# Reading an antibody interface on a CTR9-like protein

The starting design is an antibody Fv whose VH and VL loops rest on a largely helical stretch of its target, the RNA polymerase-associated protein CTR9-like protein from Eumetazoa.

Target: MGHCFVKLNKLDKARLAFERALELEPRCTGAMIGLAILELNAKKPDSIKLGVQLLSNAYTIDSSNPMVLNHLANHFFFKKDYSKVQHLALHAFHGTEVEAMQAESCYQLARAFHVQVD

Starting design: VH: QVQLQQSGPRLVRPSQTLSLTCAISGDSISSYLALWSWIRQSPSRGLEWLGRTFVYIIETNDYAVSVKSRITVNPDTSRNQFTLQLNSVTPEDTALYYCARHLGYDTKDGRLAFAYWGQGTLVTVSS VL: QSALTQPASVSGSPGQSITISCTGTSSEVGRLSYVNWYQQHPDKAPKVLLYEDNERASGVSSRFSGSKSGNTASLTISGLQAEDQADYHCSSLGYLLRTVFGGGTKLTVL

The predicted pose of the binder on its target:
């Protein structure tokens, strides 16, 4: 209980910091992605809508960003749109040399392919 | 090559809904990183961006804060067009309305600039 | 109202250079970013002159140039010609990537 309450307080501080970064620099892709992740993880309908809008905005500005592509792939995985998962994850894999990002892209592909076999 | 053709009524009574259509030719509403906007122009306020639709990877819509409570922009992929609906209009909504496209990637026409515009529709809101 | 301030009018004689300013006036805009400039002749839609602060669109004369310093962007037209008489608009990306426009500047060529 105490850890959950402290974690929620840190999330509120992180949200305020990302929002302030965007007020100062509206094009800050890192702040868009960070805020999008926070809103998507809140798992409330209004928060999910805002998170998707923030990912869409980041995609518009930086369409090859592997964090954006992998988070969009994750979104479409839960929407059961596996062709978009494959498209986005392949783009992310080929758009980075960072092994951790490539591994996330491979995970997105693997679970989408696995679910379709079932 | 891209052409945007507007249609819709030019006179709307106060409190009614203003509806305009933008038909796209020479491009698809679903094309790579294409964003489709409504913009209006009046002598007192100049150009005002009202809202947009984005259809390529994720269908999302976004609206200017000033009109967010009254505006809807709807894509229609089967007819390759998008619409503006502005509810509860007043005479202050009298303006020349344009649809326009901008792209998220660089072209000879510009990146994130409105390079292609419809012909404009002067809409008068009057009793 | 407009989040970007432009002078209402500017005039010059053929051959002169003129500059039109565009200044961010609200926290809603933040720092000017992705500044675009449009030329608009009477009864026509705006046409892109410059994008990304200072990049010329295809077919735009090198007489048109852009700069940005602090929260002010500038359009400079050198070698002014009669056909440059038009309205000029700036725009920037604001919060949540919403486009904001300046109030417009009417250029008169004397």
């Amino acid at each position: 209980m105490g850890h959950c309450f402290v974690k929620l307080n840190k999330l509120d501080k992180a949200r305020l910091a990302f929002e302030r970064a965007l007020e100062l620099e509206p094009r800050c892709t890192g702040a868009m992605i960070g805020l999008a992740i926070l809103e998507l993880n809140a798992k409330k309908p209004d928060s999910i809508k805002l998170g998707v809008q923030l990912l869409s905005n980041a995609y518009t500005i930086d369409s090859s960003n592997p964090m954006v592509l992998n988070h969009l792939a994750n979104h479409f995985f839960f929407k059961k749109d596996y062709s978009k998962v494959q498209h986005l994850a392949l783009h992310a894999f080929h758009g980075t040399e960072v092994e951790a990002m490539q591994a996330e892209s491979c995970y997105q592909l693997a679970r989408a392919f696995h679910v379709q076999v079932d | 090559q891209v052409q945007l053709q507007q249609s819709g009524p030019r006179l709307v009574r106060p409190s009614q809904t203003l509806s305009l259509t933008c038909a796209i030719s020479g491009d698809s509403i679903s094309s790579y990183l294409a964003l489709w906007s409504w913009i209006r122009q009046s002598p007192s306020r100049g150009l005002e961006w009202l809202g947009r639709t984005f259809v390529y990877i994720i269908e999302t819509n976004d609206y200017a804060v000033s009109v967010k409570s009254r505006i809807t922009v709807n894509p229609d992929t089967s007819r390759n067009q998008f619409t503006l609906q502005l509810n509860s209009v007043t005479p202050e909504d009298t303006a020349l309305y344009y649809c326009a496209r901008h792209l998220g990637y660089d072209t000879k026409d510009g990146r994130l600039a409105f390079a292609y515009w419809g012909q404009g529709t002067l809409v008068t809101v009057s009793s | 109202q407009s989040a970007l301030t432009q002078p209402a009018s500017v005039s010059g004689s053929p051959g002169q250079s003129i500059t039109i300013s565009c200044t961010g006036t609200s926290s809603e805009v933040g720092r000017l970013s992705y500044v675009n400039w449009y030329q608009q002749h009477p009864d026509k839609a705006p046409k892109v002159l410059l994008y990304e602060d200072n990049e010329r669109a295809s077919g735009v004369s090198s007489r048109f140039s852009g700069s940005k310093s602090g929260n002010t962007a500038s359009l400079t037209i050198s070698g002014l010609q009669a056909e440059d008489q038009a309205d000029y608009h700036c725009s920037s990306l604001g919060y949540l990537l919403r486009t904001v426009f300046g109030g417009g500047t009417k250029l008169t060529v004397l």

Numbering runs sequentially along each chain. VH gathers hydrophobic side chains around target Y59 and T60, VL reaches target L22, R27 and M32, and both hydrogen-bond to target N57. Every structure here, like every gain, loss or tie, is computed rather than measured. The start is our first working design.

## 1. VL Y95->I

Problem: VL Y95, in CDR-L3, lies against target L22. How does binding shift, if at all, with isoleucine?

Solution: Predicted binding shifts sharply downward, and no reliable pose emerges. Isoleucine may lack the ring's reach.

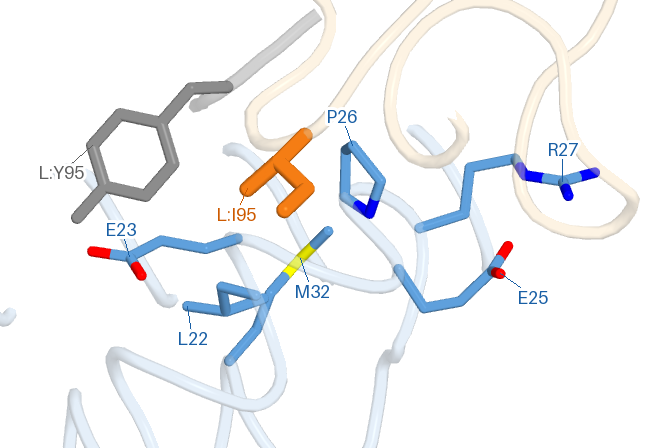
VL Y95->I overlaid on the earlier pose near target L22 and M32, with the old side chain gray, the new orange and target residues blue. The close-ups each come from a single predicted structure, whose polar contacts are dashed; the text follows the consensus of the predictions, so the two can differ.

## 2. VH L33->I

Problem: VH L33, in CDR-H1, touches target Y59 and S63. Would isoleucine improve the working design?

Solution: No, a large predicted setback, with uncertain placement. The two residues are equal in size, so branching probably matters.

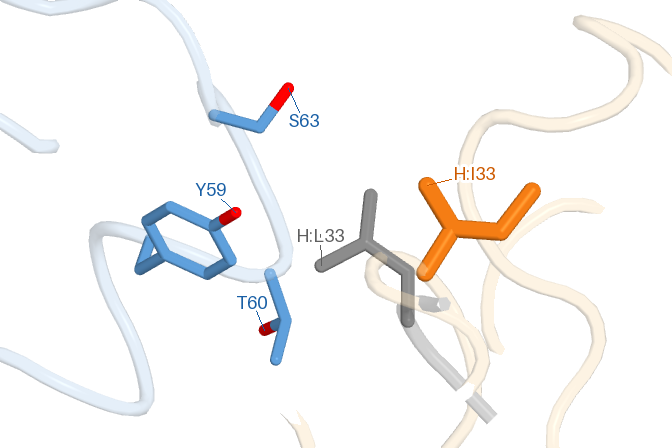
VH L33->I beside target Y59, T60 and S63.

## 3. VH R111->W

Problem: VH R111, in CDR-H3, hydrogen-bonds to the backbone of target I61. What happens to affinity with tryptophan?

Solution: Computed affinity falls, and the pose is unresolved. A rigid ring may be unable to reproduce arginine's bond.

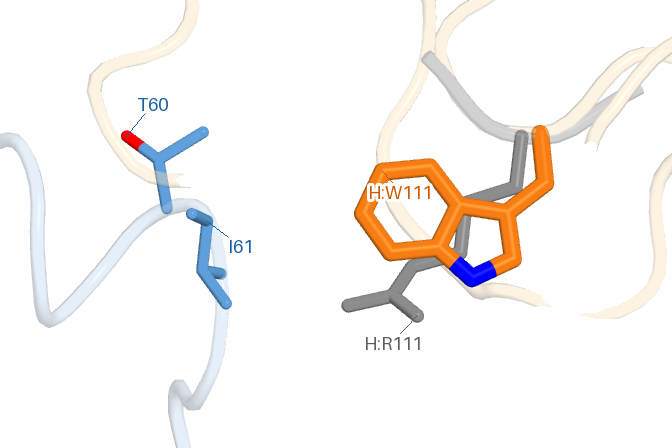
VH R111->W on the earlier pose, near target T60 and I61.

## 4. VH R111->F

Problem: Does replacing that same backbone-bonding arginine with phenylalanine make a weaker binder?

Solution: Yes, much weaker in the prediction, with no dependable pose. Phenylalanine's side chain has no hydrogen-bond donor, which may explain why it fares worse than tryptophan.

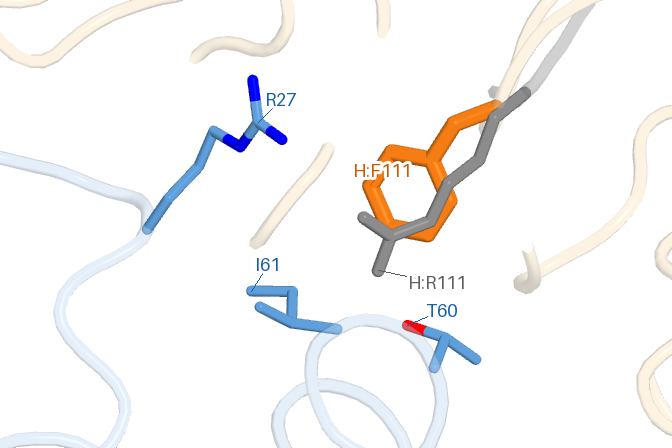
VH R111->F with target R27, T60 and I61.

## 5. VH L33->W

Problem: Say we put tryptophan in place of VH L33, against target Y59 and S63. Gain, loss or no real change?

Solution: A large predicted loss, without a settled pose. Together with isoleucine, this suggests that the site needs leucine's shape as well as its hydrophobicity.

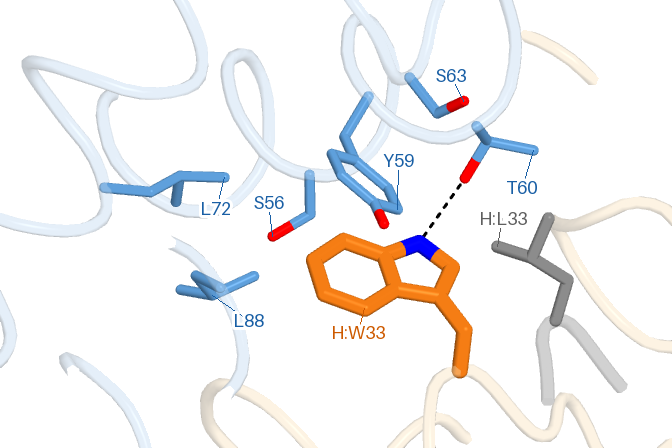
VH L33->W among target Y59, S63, L72 and L88.

## 6. VL L97->M

Problem: VL L97, in CDR-L3, nestles against target M32, N57 and I61. Which way does methionine move binding?

Solution: Downward, by prediction, leaving the new contacts uncertain. A more flexible chain may cost more to hold in place.

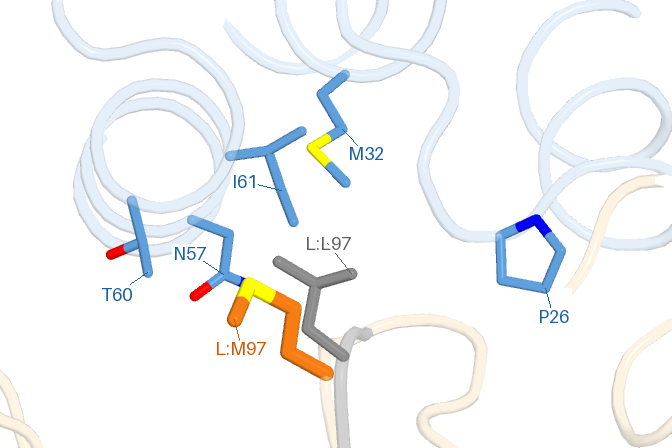
VL L97->M near target M32, N57 and I61.

## 7. VH R52->P

Problem: VH R52, in CDR-H2, hydrogen-bonds to target N57. Would the proline candidate serve us better?

Solution: No, a computed setback, and its position is doubtful. Proline cannot donate that bond and may also strain the backbone.

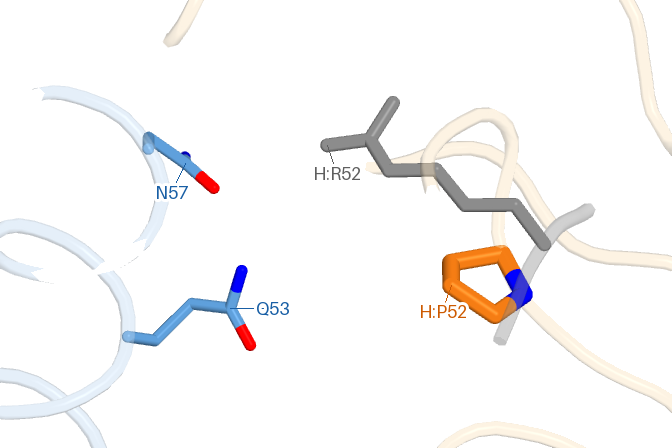
VH R52->P beside target Q53 and N57.

## 8. VL Y34->F

Problem: VL Y34, in CDR-L1, leans on target R27. What does phenylalanine do to affinity?

Solution: Predicted affinity falls steeply, with no trustworthy pose. Only the hydroxyl is removed, so perhaps a bulky, wholly nonpolar ring sits poorly beside the charged target residue.

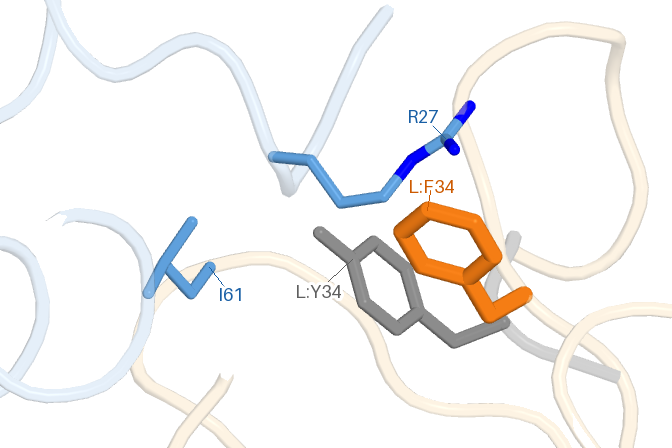
VL Y34->F on the earlier pose, with target R27 and I61.

## 9. VL L96->H

Problem: VL L96, in CDR-L3, makes a backbone hydrogen bond to target N57. Does histidine weaken the binder?

Solution: Yes, modelled binding is far weaker and the pose uncertain. Histidine keeps the same backbone, so that bond alone does not explain the result.

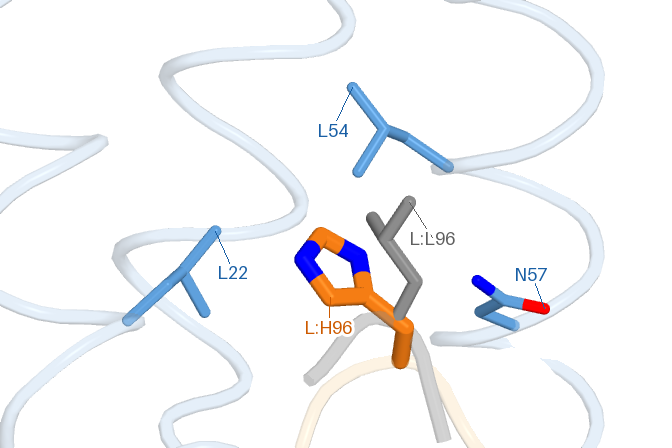
VL L96->H on the earlier pose, near target L22, L54 and N57.

## 10. VH I57->P

Problem: VH I57, in CDR-H2, contacts target Y59 and L88, and its backbone bonds to target K84. Say we install proline: gain, loss or neither?

Solution: A heavy predicted loss, with no clear placement. Proline removes the backbone NH and could bend the loop away from its partners.

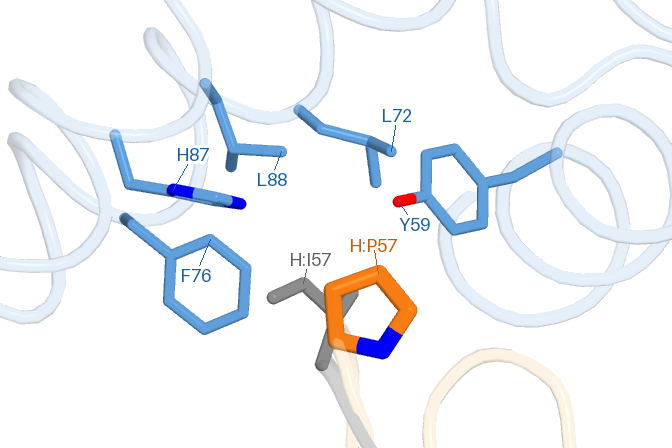
VH I57->P among target Y59, F76 and L88.

## 11. VL Y34->P

Problem: Return to VL Y34, resting on target R27. How does binding shift with proline?

Solution: Predicted binding shifts sharply upward, and this candidate becomes the working design. Proline still touches target R27, now joined by VL L93 and L97, while VH F54 gains target T60. A compact, rigid residue may let neighboring loops settle closer than either aromatic ring allows.

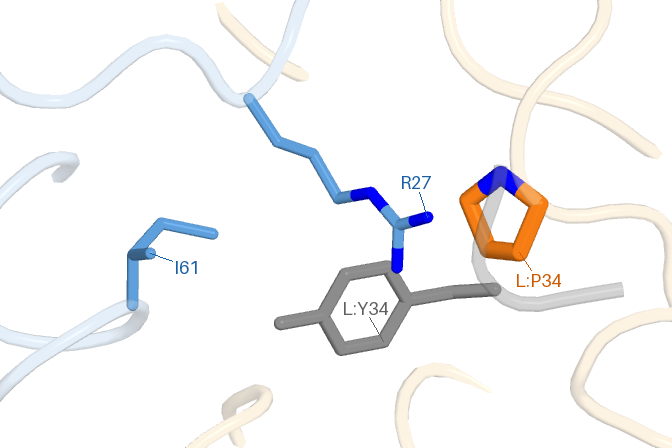
VL Y34->P with target R27 and I61.

## 12. VH R52->Y

Problem: Would exchanging VH R52, the partner of target N57, for tyrosine improve the working design, which now carries VL P34?

Solution: No, a major predicted setback, without a reliable pose. Tyrosine can hydrogen-bond, but perhaps not with arginine's geometry.

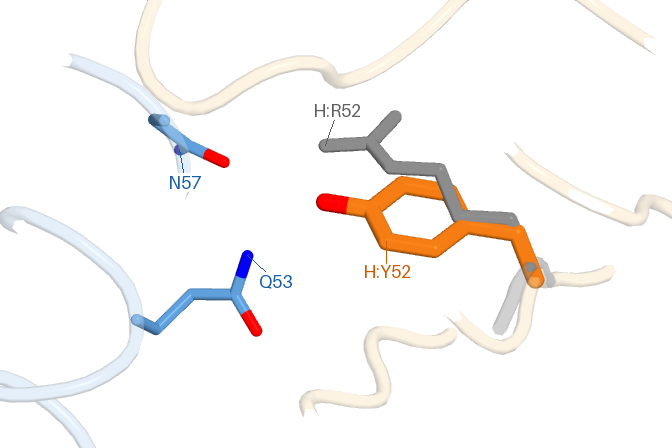
VH R52->Y on the earlier pose, beside target Q53 and N57.

## 13. VH R52->L

Problem: What happens to affinity if leucine replaces this arginine bonded to target N57?

Solution: Computed affinity drops steeply, and placement is unclear. All three replacements suggest that the position needs a long, flexible hydrogen-bond donor.

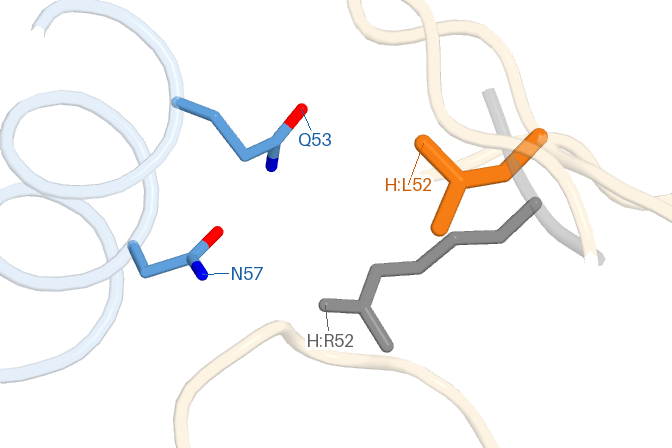
VH R52->L near target Q53 and N57.

## 14. VL R31->Y

Problem: VL R31, in CDR-L1, has no lasting contact with the target. Does tyrosine make a weaker binder?

Solution: Yes, it is predicted to be much weaker. Tyrosine finds no consistent partner either, so the contacts leave this unexplained.

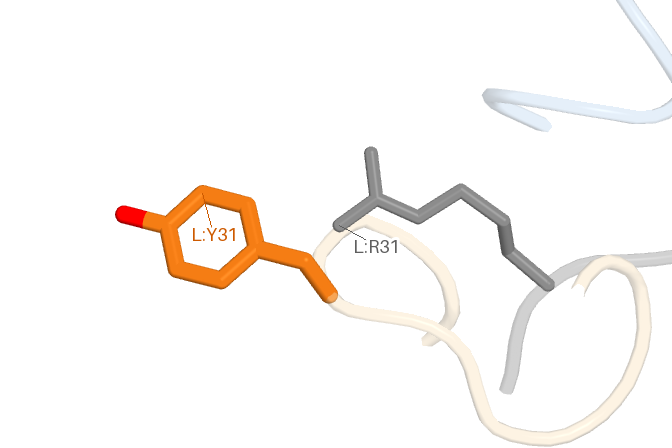
VL R31->Y, with the old binder laid onto the new pose and no target residue near enough to draw.

## 15. VL G30->K

Problem: VL G30, also in CDR-L1, lacks a regular target partner. Say we introduce lysine: gain, loss or no real change?

Solution: A predicted gain, carried into the working design. Lysine only grazes target E23. However, VL R31 now forms a salt bridge with target E25 and hydrogen-bonds to the backbone of target L24, while VH Y105 bonds to target R27. Adding positive charge, or losing glycine's flexibility, may steer the loop toward this acidic patch.

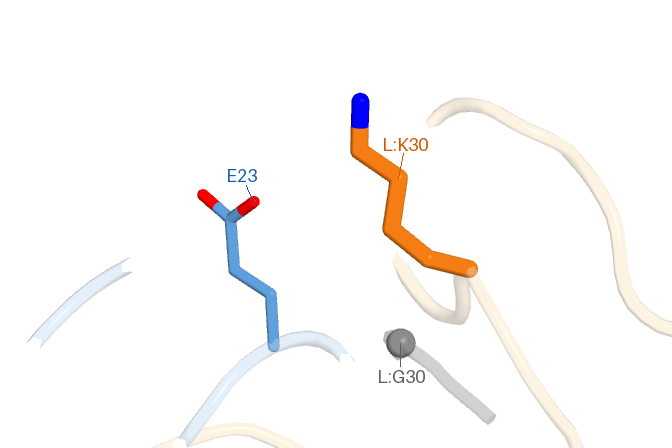
VL G30->K beside target E23.

## 16. VH N61->D

Problem: VH N61, in CDR-H2, just brushes target Q53. Does binding shift with aspartate?

Solution: Predicted binding hardly shifts, so the working design keeps asparagine. Aspartate forms a salt bridge with target K49. VH Y56 takes over target K84 and L88 from VH I57, which also loses target Y59. The gains and losses plausibly cancel.

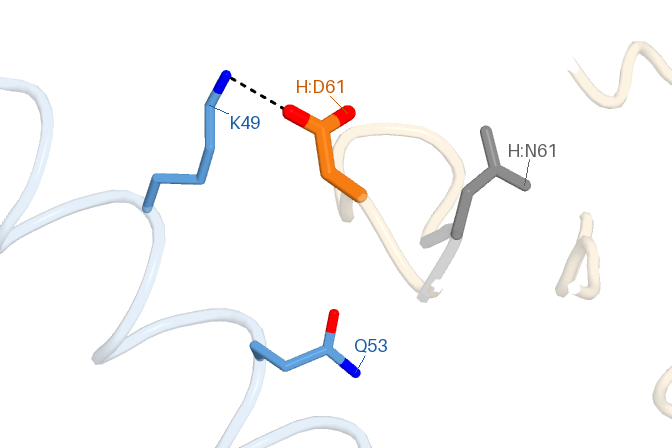
VH N61->D with target K49 and Q53.

## What this target wants

The best design in this series combines VL Y34->P and VL G30->K, and is predicted to bind far better than the start, in a well-defined pose.

Final design: VH: QVQLQQSGPRLVRPSQTLSLTCAISGDSISSYLALWSWIRQSPSRGLEWLGRTFVYIIETNDYAVSVKSRITVNPDTSRNQFTLQLNSVTPEDTALYYCARHLGYDTKDGRLAFAYWGQGTLVTVSS VL: QSALTQPASVSGSPGQSITISCTGTSSEVKRLSPVNWYQQHPDKAPKVLLYEDNERASGVSSRFSGSKSGNTASLTISGLQAEDQADYHCSSLGYLLRTVFGGGTKLTVL

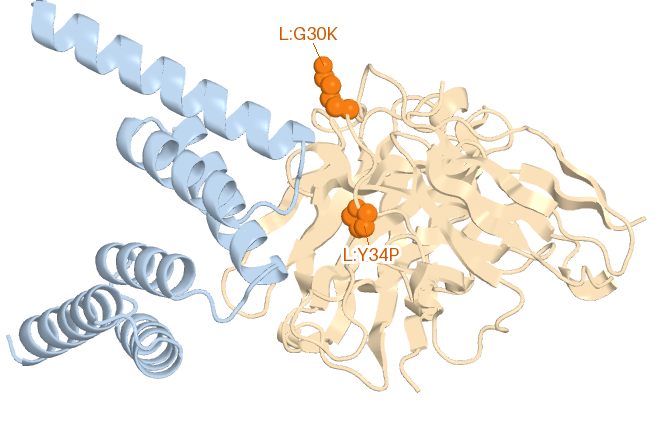
The whole final complex, with the target pale blue, the binder pale orange and the side chains of VL K30 and P34 as orange spheres.

The predictions favor a closely fitted hydrophobic center. VH L33, F54, Y56 and I57 surround target Y59, VL L96 meets target L50 and L54, and VL L97 covers target M32 and I61. Target N57 takes hydrogen bonds from the VL L96 backbone and from VH R52, where arginine beats every alternative tried.

At the charged edge, they favor compact proline at VL 34 against target R27, which also pairs with VL E52 and VH Y105. They prefer positive side chains at VL 30 and 31, facing target E23 and E25.

They disfavor reshaping the leucines at VH 33, VL 96 and VL 97, or putting proline at VH 52 or 57. VH R111 and VL Y95 are also best kept: their replacements fare worse in the starting design, although neither is among the final design's main contacts.